The target is bacterial ribosome-binding factor A.

Target sequence: MKERRFQRLVETVRAEVEDILRTGIADPRLGFITITRVKLSPDATHAFIFYSTLGTDDERRQSQDAVESAKGYARRLLAERMSLRTVPELHFIHDTSIEEGEEVLRIMRNLGRNDG

Starting minibinder sequence: QFVNPEGEVFSTEQFERFADIVVGLVEEAREIEDPRERRRAAEATAAIVAAGGLLFGLENDDILILMYLTLKGANDEKMLELLKSQFQALANQ

Computed backbone of the complex, before any changes:
Amino acid sequence: MKERRFQRLVETVRAEVEDILRTGIADPRLGFITITRVKLSPDATHAFIFYSTLGTDDERRQSQDAVESAKGYARRLLAERMSLRTVPELHFIHDTSIEEGEEVLRIMRNLGRNDG
Amino acid sequence: QFVNPEGEVFSTEQFERFADIVVGLVEEAREIEDPRERRRAAEATAAIVAAGGLLFGLENDDILILMYLTLKGANDEKMLELLKSQFQALANQ
Repeated sequence: MKERRFQRLVETVRAEVEDILRTGIADPRLGFITITRVKLSPDATHAFIFYSTLGTDDERRQSQDAVESAKGYARRLLAERMSLRTVPELHFIHDTSIEEGEEVLRIMRNLGRNDG
Repeated sequence: QFVNPEGEVFSTEQFERFADIVVGLVEEAREIEDPRERRRAAEATAAIVAAGGLLFGLENDDILILMYLTLKGANDEKMLELLKSQFQALANQ
């Protein structure tokens, strides 16, 4: 797939999924979600949708549960809006996982130094 | 080849060995019957993915994708196959 067409597809998937979550699904827990980025697999059969959540820890957890529950329906709505031969599988990734991994690595480096 | 922020250089073969270790750990986690222990094993593997991803200088988005697929792959063979495919794509870039 040509690079310009691929990037346009990424932008289109992002825009459509963002609109679906904001207005297309009647689940108030989704109102606290912001999509930060979308990546597609090279063959465009998988979409990795990065999101952040707002609120208390409980509200964030509820938003994450709502996203997981909604992804099948979100994919069906995406298929209705897009003229694609295949609609990508949607994978929703909470955008804080890397910070947790960096903290673990920092702790492990400190433990190794303090283990003597 | 892979270059991390500290300037260390790693070969594609080293990255593929890292990928094989991660996949093997996910396959082991899938054999765990207790769902809580299975989740803990998957979380430990995802932490290894995060640490290894930083070591190999992978972009943050790619590390997040690998961690996500690691967690899902413990309970979903389709996600495990996608994890393998993603490692291959990164090795080929």

All structures and binding outcomes described here come from computation, and none has been measured.

The variant carrying Asp61 to Ile and Tyr68 to Leu looks like a large step backward in predicted binding. In the starting design, which serves as the parent, Asp61 forms a salt bridge with target Arg37, while Tyr68 hydrogen-bonds to target His91 and lies against Ile93. Neither aliphatic replacement can supply these polar interactions. The variant cannot be placed reliably on the target, and the effects of the substitutions cannot be separated.

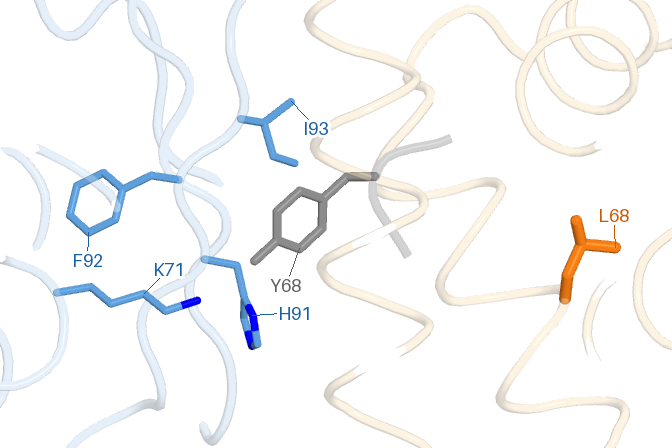
Tyr68 to Leu, overlaid on the parent's pose near target His91 and Ile93, with the old side chain gray, the new one orange and target residues blue. Only one of the repeated predictions is pictured each time, with dashes for its possible hydrogen bonds; the text counts only contacts that most of the models share.

After Tyr68 to Arg, the binder is predicted to show a large loss in affinity relative to the parent. No dependable binding mode emerges. Arginine can donate hydrogen bonds, but it is flexible and charged, which suggests that target His91 and Ile93 are better served by tyrosine's rigid ring and hydroxyl.

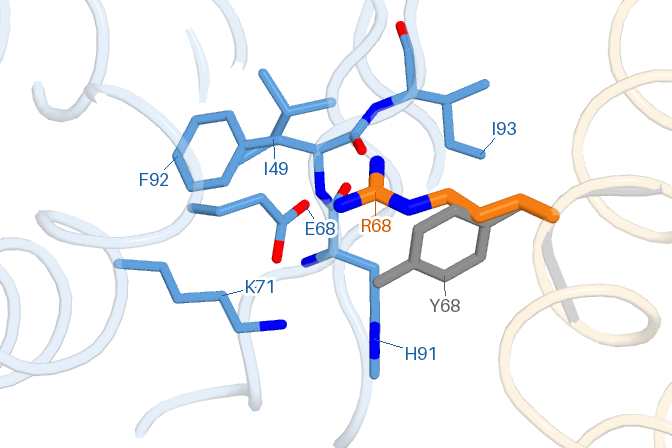
Tyr68 to Arg, overlaid on the parent's pose near target Glu68, Lys71, His91 and Ile93.

Introduced together, Glu59 to Asn and Lys78 to Gln are a neutral change for predicted binding. Binder loop residue 59 only grazes target Lys39 in either form. Gln78 gives up the salt bridge that lysine makes with target Glu89, so that ion pair appears dispensable here. The parent is retained.

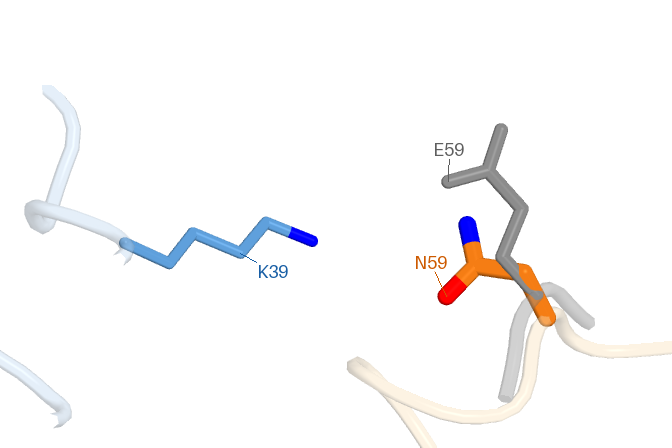
Glu59 to Asn beside target Lys39.

The computed outcome for Leu64 to Gln, compared with the parent, is a wash. In the binder's third helix, Leu64 rests on target Phe50, Ser97 and Ile98. Glutamine keeps the contacts with Phe50 and Ile98, so the site seems to tolerate a polar side chain of similar size. The parent is unchanged.

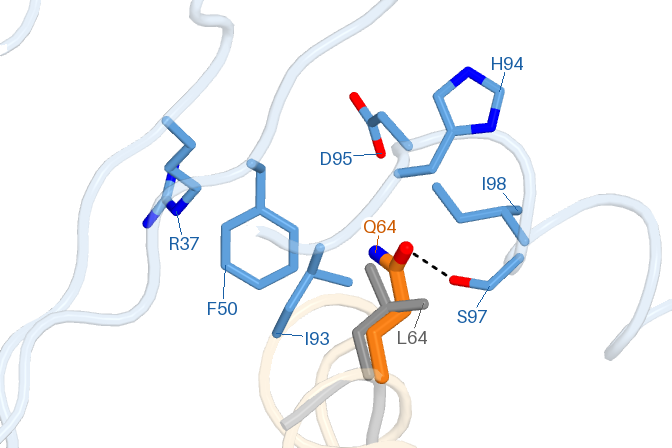
Leu64 to Gln near target Phe50, Ser97 and Ile98.

The variant with Leu64 to Phe and Leu82 to Met looks like a step backward in modelled binding. Its placement on the target is uncertain. A ring at binder position 64 may crowd target Phe50, and methionine may fit target His46 and Phe48 less snugly than Leu82 of the fourth helix does. Either could be responsible.

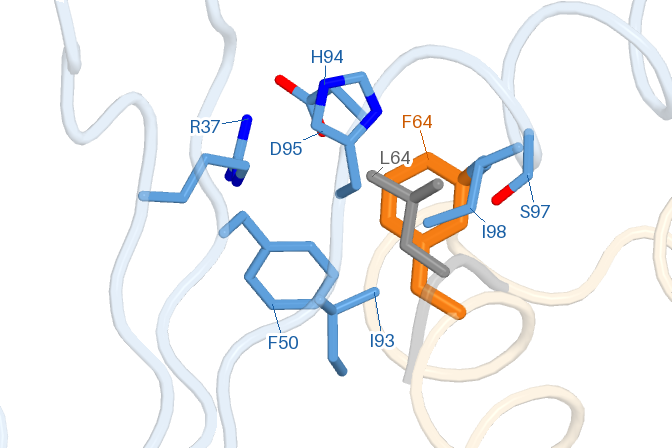
Leu64 to Phe near target Phe50, Ser97 and Ile98.

After Asp61 to Tyr and Leu64 to Gln, the binder is predicted to gain affinity over the parent. The binder shifts on the target. Tyr61 gives up the salt bridge to target Arg37 but lies against Arg37 and Phe50 and hydrogen-bonds to Asp95. Gln64 stays on target Phe50 and also hydrogen-bonds to Asp95. Because Gln64 alone is neutral, the gain probably requires the tyrosine, whether by itself or in partnership. This variant becomes the parent.

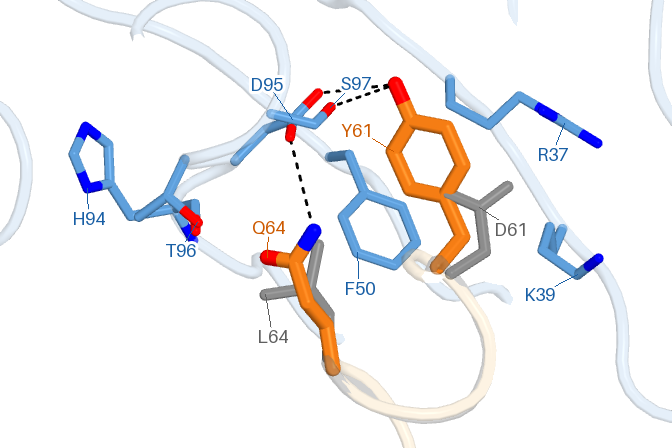
Asp61 to Tyr and Leu64 to Gln near target Arg37, Phe50 and Asp95.

Introduced into this binder, Asp20 to Asn, Leu54 to Arg and Gln86 to Ile are an improvement for predicted binding. In the shifted pose, binder positions 20 and 54 have no persistent contact with the target, before or after substitution. Position 86 trades packing on target Phe48 for a glancing contact with Pro42. These contacts do not explain the gain, and no single substitution can be credited. All three are carried forward.

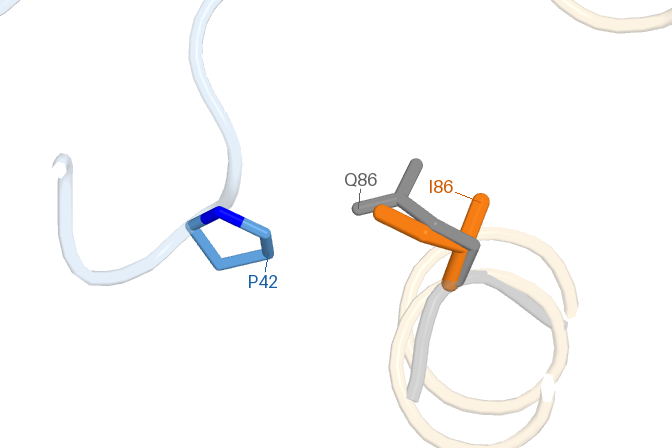
Gln86 to Ile near target Pro42, with the parent overlaid on the variant's pose.

The predicted outcome for Tyr68 to Asn, Leu69 to Gly and Leu82 to Gln, set against the parent, is a large loss. No credible complex is obtained. The parent's side chains at these positions cover target His46, Phe48, His91 and Ile93, and every replacement offers less hydrophobic surface. Glycine may also destabilize the binder's third helix.

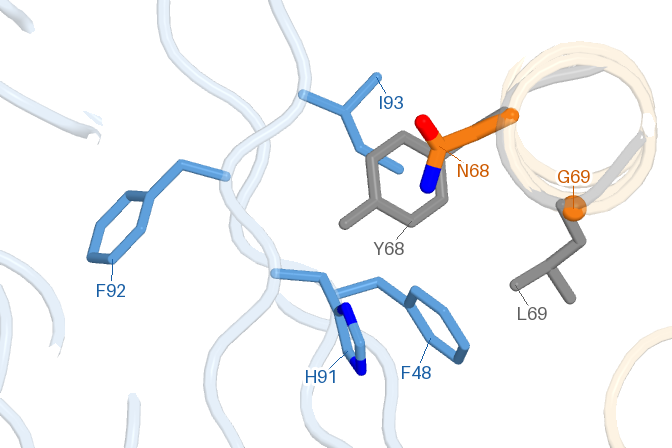
Tyr68 to Asn and Leu69 to Gly, overlaid on the parent's pose near target Phe48, His91 and Ile93.

The variant combining Arg54 to Phe with Leu82 to Gln looks like a step backward in computed binding. Binder position 54 remains off the interface. Gln82 keeps leucine's contact with target His46 but loses Phe48. New packing of binder Tyr68 on target Phe48, and of binder Ile86 on target Pro42, does not compensate. Losing the leucine is the more direct explanation, although an indirect effect of Phe54 is possible.

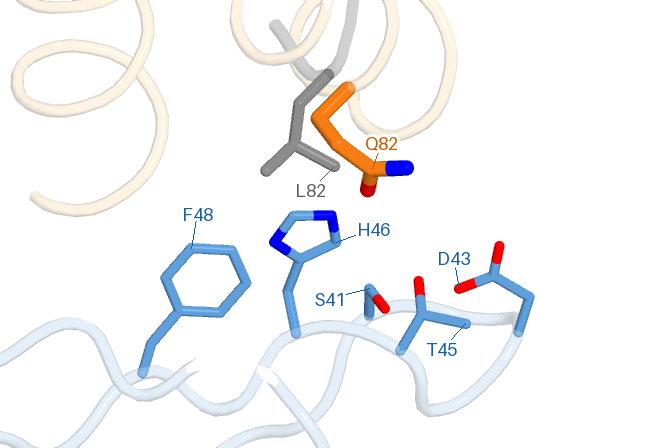
Leu82 to Gln near target His46 and Phe48.

After Asn60 to Ser, the binder is expected to show about the same affinity as the parent. Asn60 leans on target Ser97, which the shorter serine only just reaches. That contact seems to contribute little, and the parent is kept.

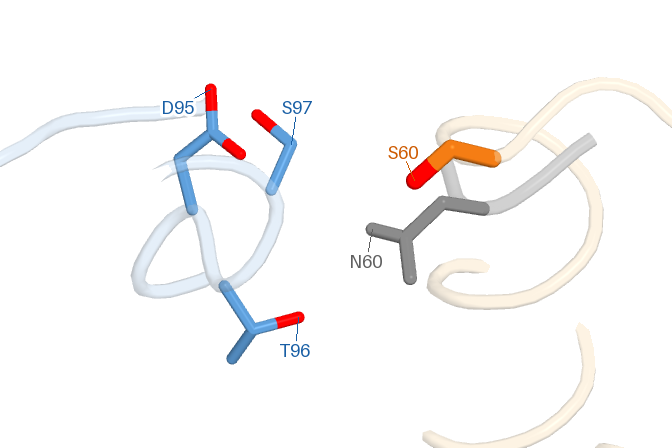
Asn60 to Ser near target Asp95, Thr96 and Ser97.

Introduced into this binder, Met67 to Lys is an improvement for modelled binding. Although Met67 touches target Ser97 in the starting design, neither residue engages the target consistently in the present pose. The contacts therefore give no explanation, though lysine may suit a position on the third helix that now faces solvent. Lys67 joins the parent.

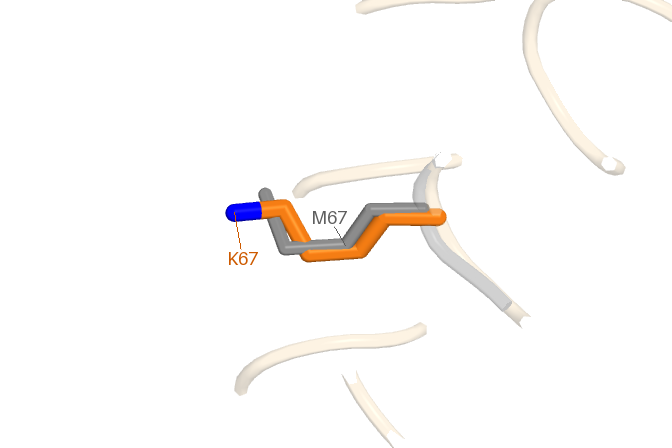
Met67 to Lys, with no target residue near enough to be drawn.

The computed outcome for Tyr61 to Phe and Leu82 to Lys, relative to the parent, is a large loss. The variant has no well-defined position on the target. Phenylalanine lacks the hydroxyl that binds target Asp95, and lysine brings a charge to the site where leucine covers target His46 and Phe48. Both are plausible liabilities, but this variant does not distinguish them.

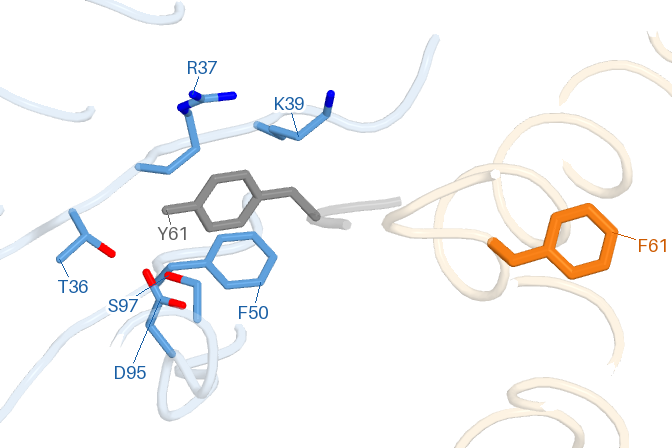
Tyr61 to Phe, overlaid on the parent's pose near target Arg37, Phe50 and Asp95.

The variant with Ala50 to Ser and Met79 to Leu looks like an improvement in predicted binding. Position 50, in the binder's second helix, makes no lasting target contact in either form. Leu79 sits against target His91 just as methionine does. The less flexible leucine may pack there more favorably, but the contacts do not show which substitution matters or why. Both pass into the parent.

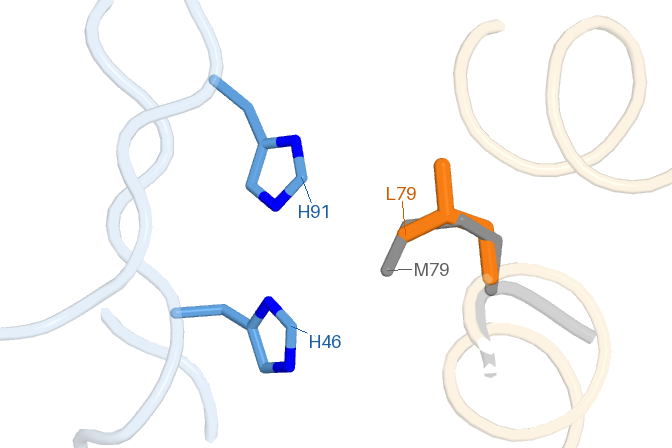
Met79 to Leu near target His46 and His91.

After the reversion of Tyr61 to Asp, the binder is predicted to show a large loss in affinity relative to the parent. Aspartate restores the salt bridge with target Arg37 but gives up the hydrogen bond to Asp95. The damage extends to its neighbors: binder Glu59 loses the salt bridge it now makes with target Lys39, and binder Gln64 loses its hydrogen bonds to target Asp95 and the Thr96 backbone. This single substitution suggests that Tyr61 organizes a polar network worth more than the recovered ion pair.

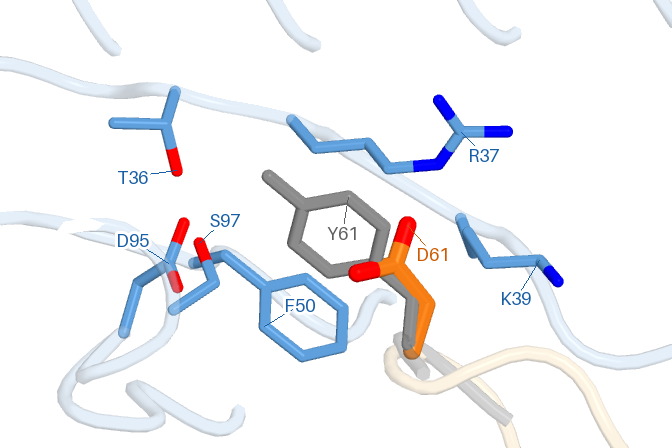
Tyr61 to Asp near target Arg37, Lys39, Phe50 and Asp95.

Introduced together, Glu59 to Ala, Gln64 to Glu and Leu69 to Trp are a major setback for predicted binding. No trustworthy pose results. Alanine cannot pair with target Lys39, and glutamate replaces a hydrogen-bond donor with a negative charge beside target Asp95. Tryptophan may be too large for the space leucine fills on target Phe48. Their individual contributions are unresolved.

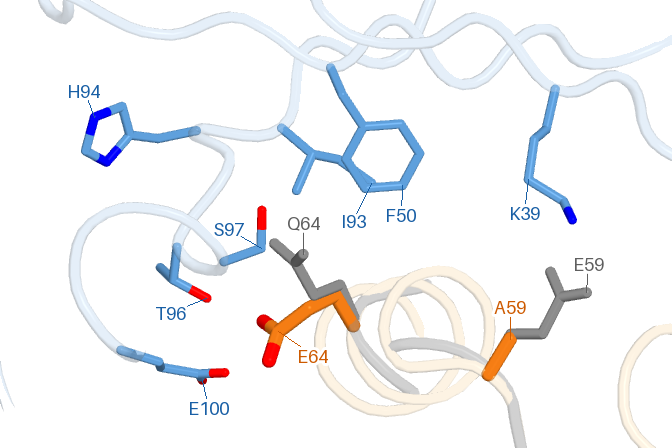
Gln64 to Glu and Glu59 to Ala, overlaid on the parent's pose near target Lys39, Phe50 and Thr96.

The modelled outcome for Ile48 to Leu, Ala51 to Val and Asn60 to Ser, compared with the parent, is a wash. Binder positions 48 and 51 stay clear of the target. Ser60 hydrogen-bonds to target Glu100, which asparagine only brushes, while binder Lys78 loses its salt bridge with target Glu89. These changes may offset each other, or both may be minor. The parent is retained.

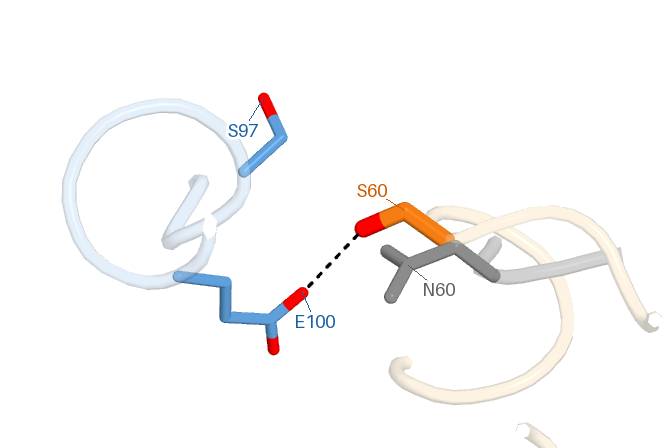
Asn60 to Ser near target Ser97 and Glu100.

The variant carrying Gln14 to Glu, Ala41 to Phe and Asn60 to Ser looks like a wash in predicted binding. Binder positions 14 and 41 lie away from the interface. Ser60 again hydrogen-bonds to target Glu100 without a net benefit, perhaps because an exposed hydrogen bond gains little over contact with water. These substitutions are not kept.

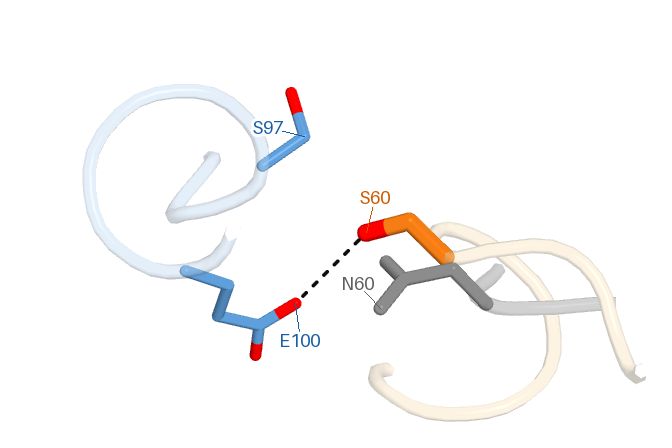
Asn60 to Ser beside target Ser97 and Glu100.

The best design overall carries Asp20 to Asn, Ala50 to Ser, Leu54 to Arg, Asp61 to Tyr, Leu64 to Gln, Met67 to Lys, Met79 to Leu and Gln86 to Ile. Its interface is modelled with confidence, and its predicted binding is far better than that of the starting design.

Final sequence: QFVNPEGEVFSTEQFERFANIVVGLVEEAREIEDPRERRRAAEATAAIVSAGGRLFGLENYDIQILKYLTLKGANDEKLLELLKSIFQALANQ

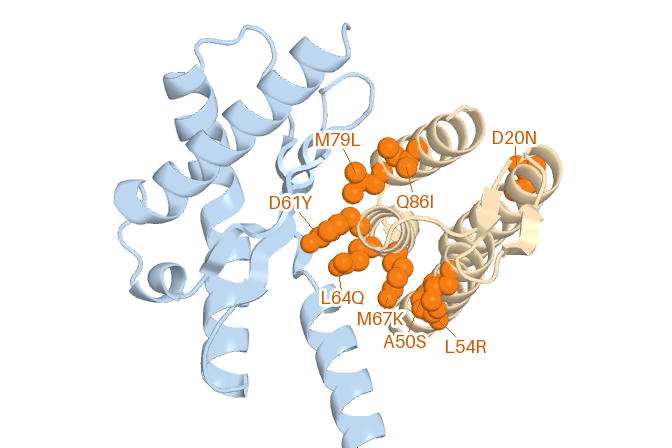
The final complex, with the target pale blue, the binder pale orange and side chains that differ from the start shown as orange spheres.

Against this target, the predictions favor a binder whose third and fourth helices cover the strand surface formed by target His46, Phe48, Phe50, His91 and Ile93. Medium-sized aliphatic side chains suit this surface: binder Ile65 on Phe48 and Phe50, Leu69 on Phe48, Leu79 on His91, and Leu82 on His46 and Phe48. Tyrosine is favored at binder positions 61 and 68, where it combines ring packing with a hydrogen bond to target Asp95 and His91, respectively. Alongside Tyr61, a neutral donor such as Gln64 reaches target Asp95 and the Thr96 backbone, while acidic residues at binder positions 59 and 62 pair with target Lys39. The contacts made by binder positions 60 and 78 appear to matter less.

The predictions disfavor replacing either tyrosine, even when the replacement restores a salt bridge. On the weaker evidence of combined substitutions, they also disfavor polar or charged residues or methionine at binder position 82, an acid or a bulky ring at 64, and glycine or tryptophan at 69.